# Shaping a nanobody against 6-carboxy-5,6,7,8-tetrahydropterin synthase

The surface this nanobody covered lies on 6-carboxy-5,6,7,8-tetrahydropterin synthase from Chromatiaceae, and spans exposed strands, nearby loops and a helix. The binder's CDR3 loop lay across the strands, CDR2 faced the helix, and framework phenylalanines rested on the loops.

Target sequence: MAWRVGSSRGGRTHPRRTGGGHERRFGLAEQTLTRIEISKDYLNFSAGHFTIFSATERENLHGHNFQVRCAVTAAVGPNGLAFDYVELKQVLKALCDTFDEQLLLPELSPYLRLERQQGQVVALFADERMTFLERDVLLLPIRNVTIEELAPLLLERLRDRPELADMRLQRIELGVSSGSGQWAVASSGPPQIGS

Starting nanobody: EVQLVESGGGLVQPGGSLRLSCAASGVTVSNYVGGWFRQAPGKGREFVATHSGAGSGGRTNYADSVKGRFTISRDNAGNSVYLQMNSLRAEDTAVYYCLFLRLVAKVSEGGYSYWGQGTQVTVSS

Computed backbone of the complex, before any changes:
């Protein structure tokens, strides 16, 4: 059985602060952090959805061309490079493609019941019944399909990509917009392994 | 062939603790979002907690009503999810459903979600 190619792990660990004012610890000037913004036209997905407001009120089904952008904060290495920008762009594109040309439905909604019947997804909302082909539907582990919930979901999926492990990012910000100039931005700080 | 084996439900007094367990068999769910949903009699279902599946140190998310009292975790392989429930209250009484949800590119590929049969938790005062 073929195994995954062995992962390359950096041997470096974040220097531990020891307290005190002595110069033996690395100062901030020696570990300059740079925030790099990635906003490319191809980082988007076209998807259908509706927002649910209550047990009896929802939007009509409609769609957006959702835009995605990302900013990452990383230390600049001795050679003037922080990480592989091409690889990060490829990961972001693959993430966007997962959602493209799909109807997005929220599996964790208290108001929308989802049933699977003979290759179909049946969505029940109040007295309404909507039926879709499974190939057209992406079920999401969120409560409502809003940019406020999409941003942290996409951030979670991005942070879980193995490609990011080698980049040693200190902070990741991921923004989602539905196209009206409104952005929801989710962020995570560095792994805080205190010891 | 695919089974979610839930355990740990039962009767407990207010302020008590229970630990729910859910193990997937017949399928690997290490990359799935694992979690718990609950439904009290006469109420709609309610999100409780999730634990992301990929990578070590996966992210957790909690409903406001349980934050600080409940802790979700997974085993090292990621095929089981646990819910430690402390400081239980009468309003926590519900059937608790284990779930594993994956983000797949297409629903048509199958295997995108699994739900347990539920385990009863009763907090009697």

All structures and outcomes here were computed, and none was tested experimentally. Numbering runs sequentially along each chain, without an antibody scheme. Each candidate carried replacements in the binder and was compared with the reference, the best design up to that point.

## CDR3 across the strands

The first candidate changed arginine 102 to glycine and serine 113 to tyrosine. Arg102 had no lasting target contact, and Ser113 grazed the target's Arg116. The pair underperformed in silico. No reliable pose emerged, so contacts could not explain why, though glycine may have loosened the loop.

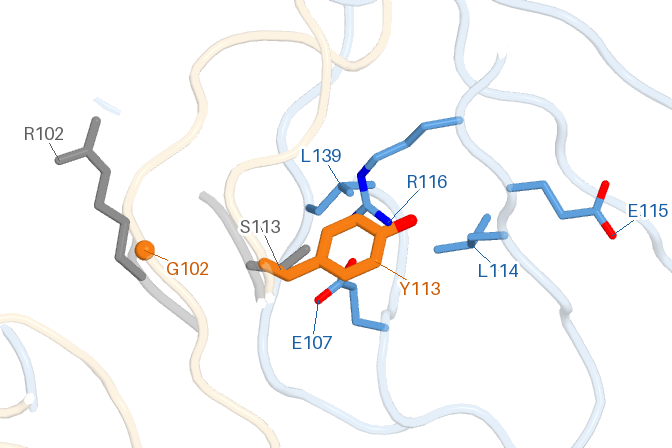
Serine 113 to tyrosine and arginine 102 to glycine, overlaid on the earlier pose near target Glu107 and Arg116, with old side chains gray, new ones orange and target residues blue. Only one of the repeated predictions is pictured each time, with dashes for its possible hydrogen bonds; the discussion ignores those that don't recur across predictions.

Next came valine 104 to isoleucine, tyrosine 112 to tryptophan and serine 113 to arginine. Val104 had brushed target Thr98 and Leu138, Tyr112 had hydrogen-bonded to Arg116 and rested on Leu139, and Ser113 had skimmed Arg116. The trio was expected to enhance affinity and became the reference. Ile104 packed against target Phe99, Leu138, Leu140 and Arg157, plausibly filling a greasy hollow better than valine. Trp112 kept Leu139, while Arg113 formed a salt bridge with target Glu107, as did binder Arg59 with Glu156. No single replacement could claim the gain.

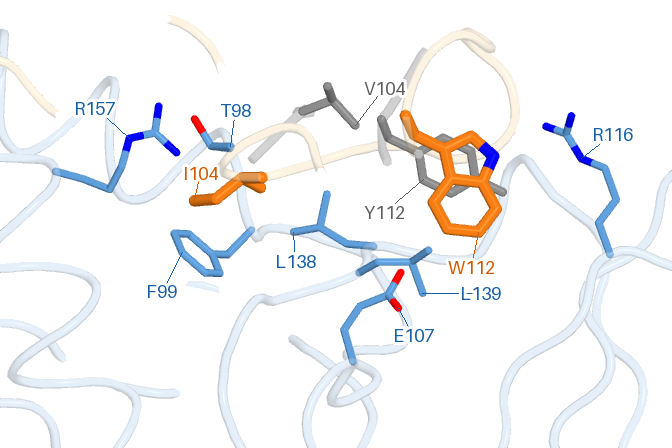
Valine 104 to isoleucine and tyrosine 112 to tryptophan, with target Phe99, Arg116, Leu138 and Leu139.

Leucine 103 to serine was paired with serine 108 to asparagine, at positions that leaned on target Arg157 and Glu134 respectively. The candidate performed about evenly in silico and was not kept. Ser103 made only glancing contacts, Asn108 still met Glu134, and binder Arg59 lost its salt bridge, suggesting some tolerance here.

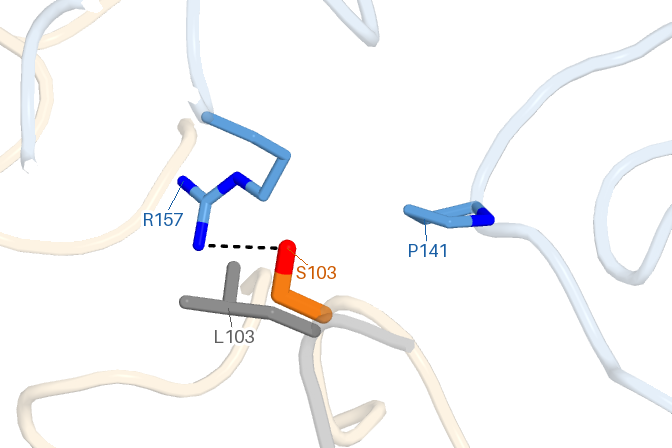
Leucine 103 to serine beside target Pro141 and Arg157.

Another candidate changed arginine 102 to proline and valine 107 to proline. Arg102 still lacked a steady partner, whereas Val107 sat on target Val121, Glu134, Val137 and Leu139. It outperformed the reference in silico and replaced it. Pro107 kept those neighbors and added a backbone hydrogen bond to Arg116, while Pro102 grazed Pro141. Binder Lys106 gained hydrogen bonds to target Gln102 and the Arg135 backbone. Proline restricts backbone motion, so the pair may have held the loop in a suitable shape.

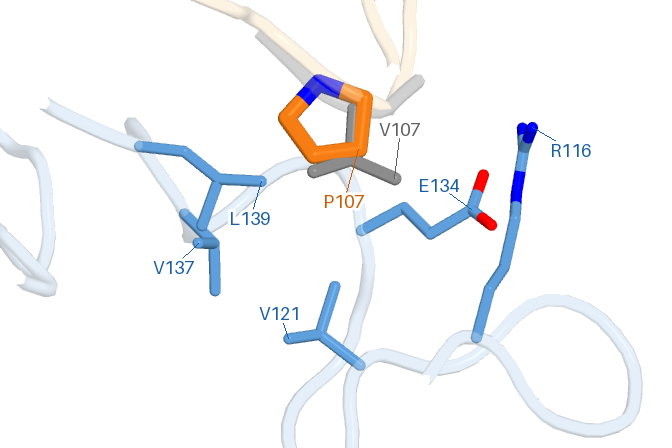
Valine 107 to proline among target Arg116, Val121, Glu134, Val137 and Leu139.

## The CDR3 tip and the helix under CDR2

Lysine 106 to arginine arrived with glycine 110 to aspartate. Besides its new bonds, Lys106 had bonded to the target's Val137 backbone and lain against Arg135 and Leu138; Gly110 had no regular contact. These replacements were expected to hurt. Arg106 retained only Leu138, and Asp110 found no partner. The lost bonds may have mattered, or the loop may have needed glycine's flexibility at 110.

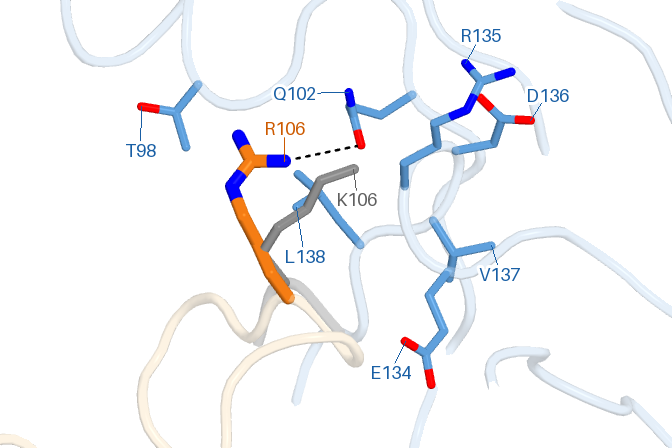
Lysine 106 to arginine near target Gln102, Arg135, Val137 and Leu138.

Glycine 110 to aspartate, at that same contact-free position, was then combined with serine 52 to phenylalanine. Ser52 had hydrogen-bonded to Glu156 on the target helix. This candidate underperformed in silico. The pose shifted, Phe52 only skimmed target Pro141, Leu153 and Glu156, and Asp110 brushed Arg116. Binder Lys106 and Ser108 stopped packing on Arg135, hinting at a poorly seated tip.

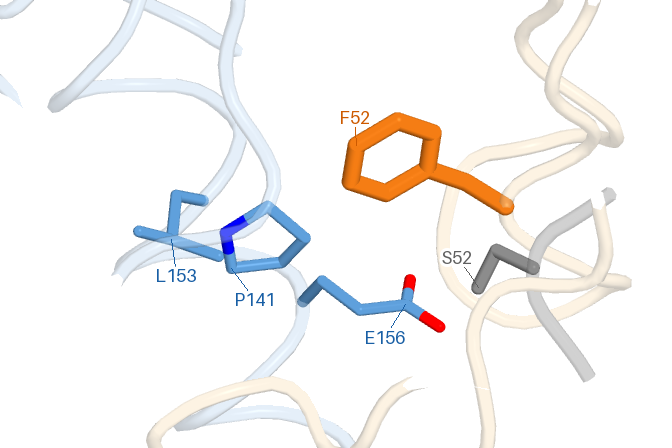
Serine 52 to phenylalanine near target Pro141, Leu153 and Glu156.

Serine 52 to phenylalanine, lysine 106 to arginine and glycine 110 to aspartate were also tried together, altering the residues bonded to target Glu156 and Gln102 plus the free glycine. The combination was expected to reduce affinity. Phe52 packed on Glu156 and Arg106 bonded to the target's Thr98 backbone, but binder Ile104 lost Leu140. Asp110, again unpartnered, was common to these three setbacks, making it a suspect, though it was never tested alone.

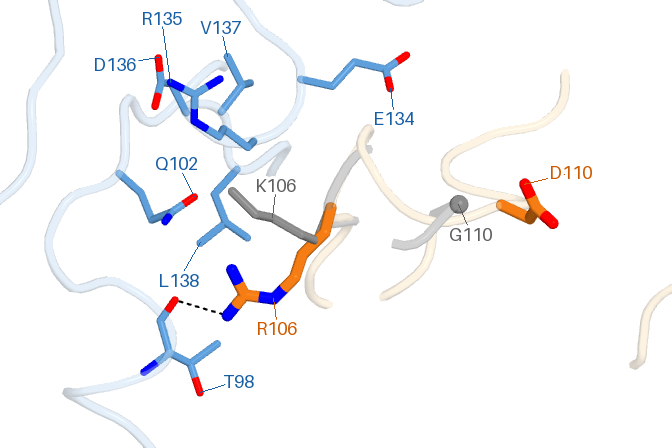
Lysine 106 to arginine and glycine 110 to aspartate, with target Thr98, Gln102, Arg135 and Leu138.

Serine 52 to phenylalanine next accompanied arginine 113 to glycine. Ser52 had its bond to target Glu156, while Arg113 held Glu107 and the Leu114 backbone. The pair was expected to help and was carried forward. Gly113 made no steady contact and binder Lys106 lost its bonds to Gln102 and Arg135. In a shifted pose, however, Phe52 packed on target Glu156, binder Leu103 reached Leu153 and Glu156, and framework Arg45 bonded to the target's Leu112 backbone. Closer packing on the helix may have outweighed exposed polar bonds, which compete with water.

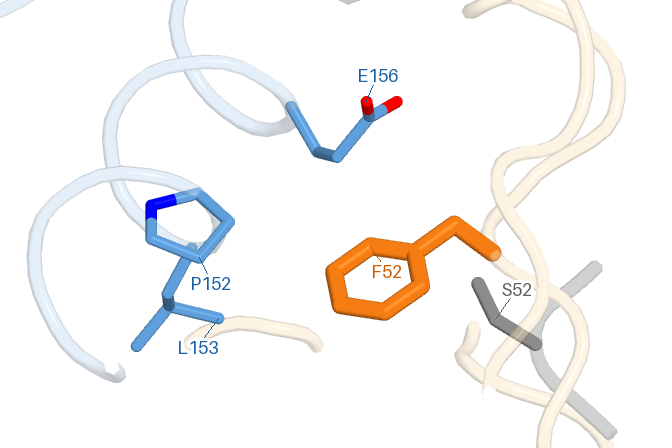
Serine 52 to phenylalanine beside target Pro152, Leu153 and Glu156.

## Around the target's Val121 and Leu139

One candidate changed proline 102 to glycine, proline 107 to valine and tryptophan 112 to tyrosine. Pro102 had grazed target Pro141, Pro107 had covered Val121, Glu134, Val137 and Leu139, and Trp112 had spread over Glu115, Arg116, Val121 and Leu139. It underperformed badly in silico. With no trustworthy pose, lost rigidity and a smaller ring remained only possible causes.

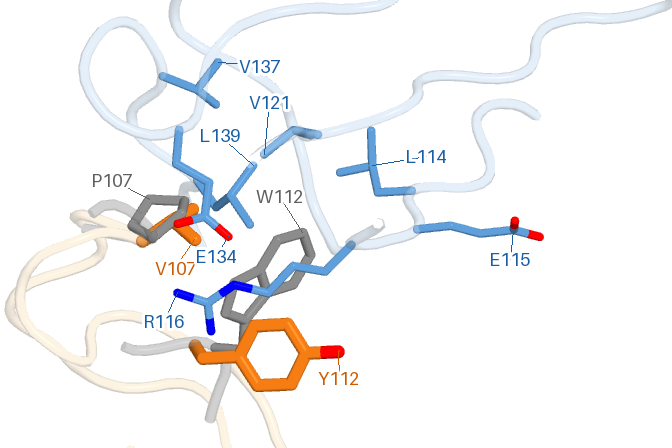
Proline 107 to valine and tryptophan 112 to tyrosine, with target Arg116, Val121, Val137 and Leu139.

Lysine 106 to isoleucine and serine 108 to valine altered residues resting on target Leu138 and on Glu134 and Arg135, respectively. A large drop in affinity was expected. Ile106 hardly reached Leu138, Val108 kept only Glu134, and binder Ser56 lost its bond to Glu156. Branched, greasy side chains may have suited this charged rim poorly.

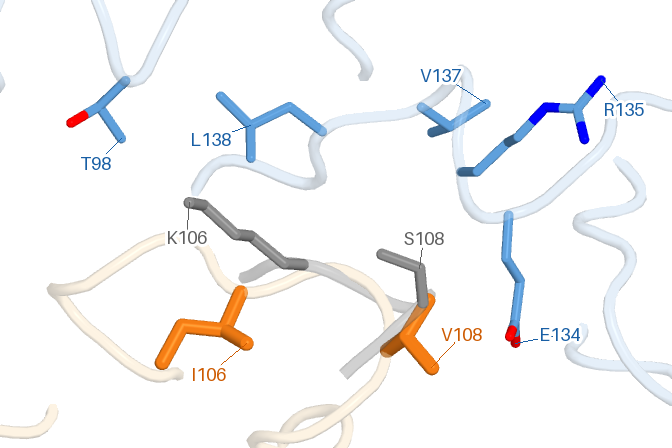
Serine 108 to valine and lysine 106 to isoleucine near target Glu134, Arg135 and Leu138.

Phenylalanine 52 to histidine was tried with proline 107 to tyrosine. Phe52 had lain on target Glu156, and Pro107 on the patch around Val121. These replacements were expected to hurt severely. His52 scarcely met Glu156, while Tyr107 left Val121, Val137 and Leu139 for Glu134 and Arg135, which binder Ser108 no longer touched. Tyrosine was probably too bulky, although histidine may have shared the blame.

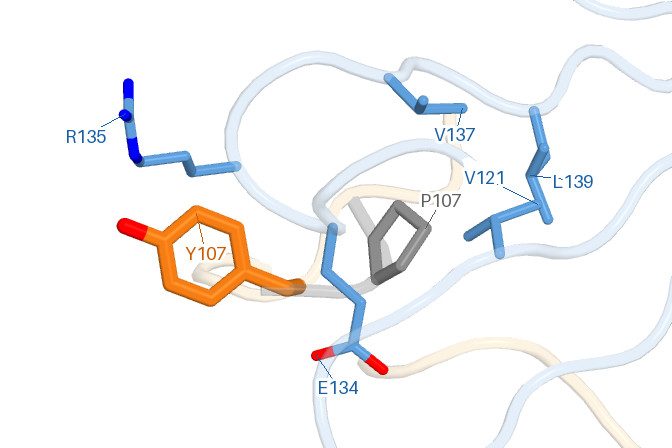
Proline 107 to tyrosine, with target Val121, Glu134, Arg135 and Leu139.

Proline 102 to glycine and proline 107 to valine, beside target Pro141 and on the Val121 patch, were then tested with Trp112 intact. The candidate heavily underperformed in silico. Gly102 still grazed Pro141, and Val107 kept proline's neighbors, even adding a backbone bond to Val137. Binder Leu103 lost Glu156 and Ile104 lost Leu140. Such modest changes pointed toward loop shape as the cause. A pose did survive this time, hinting that Trp112 steadied it.

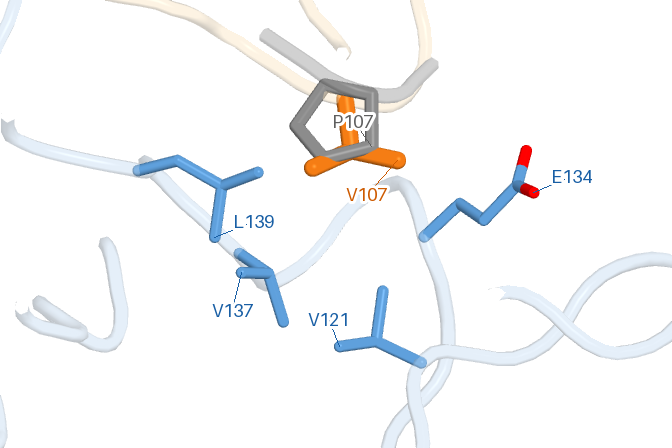
Proline 107 to valine among target Val121, Glu134, Val137 and Leu139.

## From Asp160 to the hollow by Phe99

Asparagine 31 to aspartate in CDR1 came with glycine 55 to arginine in CDR2. Asn31 had packed on target Asp160, and Gly55 had brushed Arg159 and Asp160. The candidate outperformed the reference in silico and took its place. Both new side chains merely grazed Asp160. Arginine might have complemented that acid, but the contacts did not explain the gain.

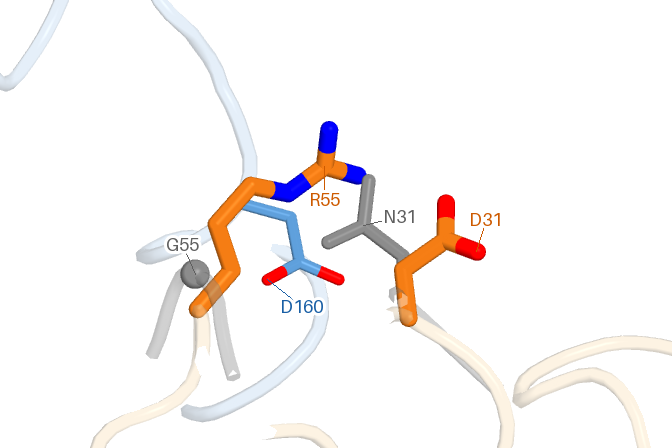
Glycine 55 to arginine and asparagine 31 to aspartate near target Asp160.

Alanine 105 to valine was joined by serine 108 to threonine. Ala105 had packed on target Leu139 and shared a backbone hydrogen bond with it, while Ser108 met Glu134 and Arg135. The pair was expected to reduce affinity. Those contacts persisted, but binder Ile104 lost Thr98 and Asp31 sat close to the like-charged Asp160. The added branching may have nudged the loop.

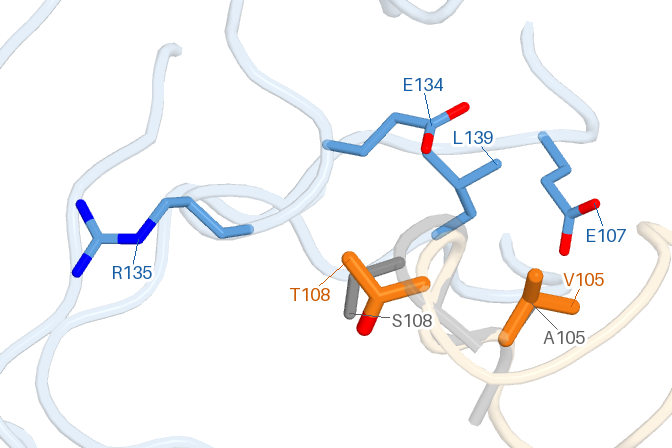
Alanine 105 to valine and serine 108 to threonine, with target Glu134, Arg135 and Leu139.

Phenylalanine 52 to lysine and isoleucine 104 to glutamate changed residues that had covered target Leu153 and Glu156, and the hollow lined by Thr98, Phe99, Leu138, Leu140 and Arg157. In silico, this candidate underperformed by a wide margin. Lys52 formed a salt bridge with Glu156 and Glu104 with Arg157, but their packing on Leu153, Thr98, Phe99 and Leu140 vanished. The charge pairs probably could not repay the lost hydrophobic contact.

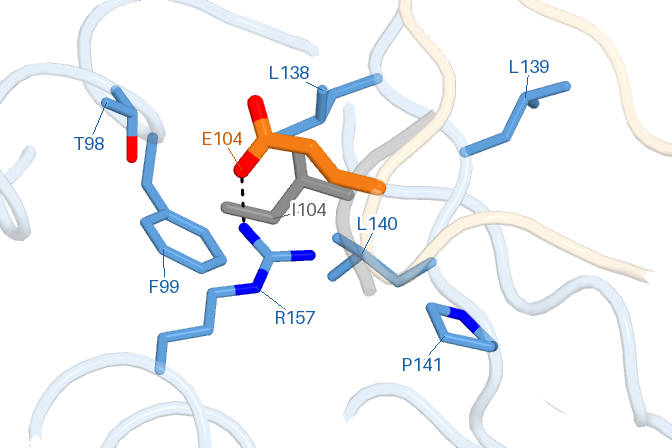
Isoleucine 104 to glutamate among target Phe99, Leu138, Leu140 and Arg157.

## What this surface asks of a binder

The best design was the candidate that introduced Asp31 and Arg55, retaining Phe52, Pro102, Ile104, Pro107, Trp112 and Gly113. It far outperformed the start in silico, with a confidently predicted interface.

Final nanobody: EVQLVESGGGLVQPGGSLRLSCAASGVTVSDYVGGWFRQAPGKGREFVATHFGARSGGRTNYADSVKGRFTISRDNAGNSVYLQMNSLRAEDTAVYYCLFLPLIAKPSEGGWGYWGQGTQVTVSS

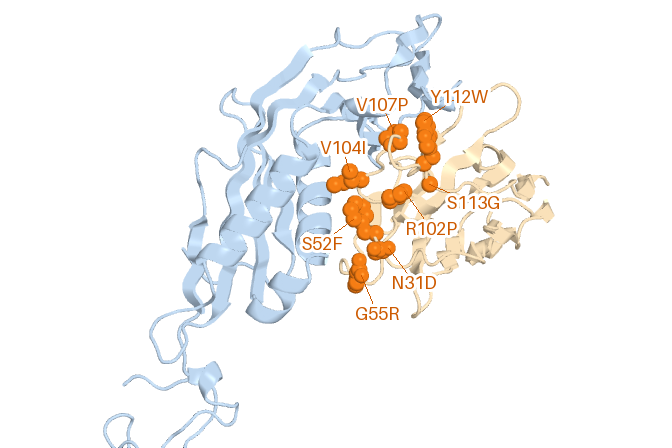
The final complex, with the target pale blue, the binder pale orange and side chains that differ from the start as orange spheres.

The predictions favored a firm CDR3 with fitted hydrophobic side chains: isoleucine at 104 in the target's Phe99 hollow, prolines at 102 and 107, and tryptophan at 112 over Val121 and Leu139. They favored small residues at 105 and 108, lysine at 106 and glycine at 110. On the target helix, binder Phe52 and Leu103 supplied packing while Ser56 and Arg59 bonded to Glu156, and framework Phe37 and Phe47 covered target Leu108.

Because replacements always came in groups, the cautions remained inferences. The predictions argued against glycine at 102, aspartate at 110, a bulky ring at 107, branched side chains at 105, 106 and 108, and trading the hydrophobic packing at 52 and 104 for salt bridges.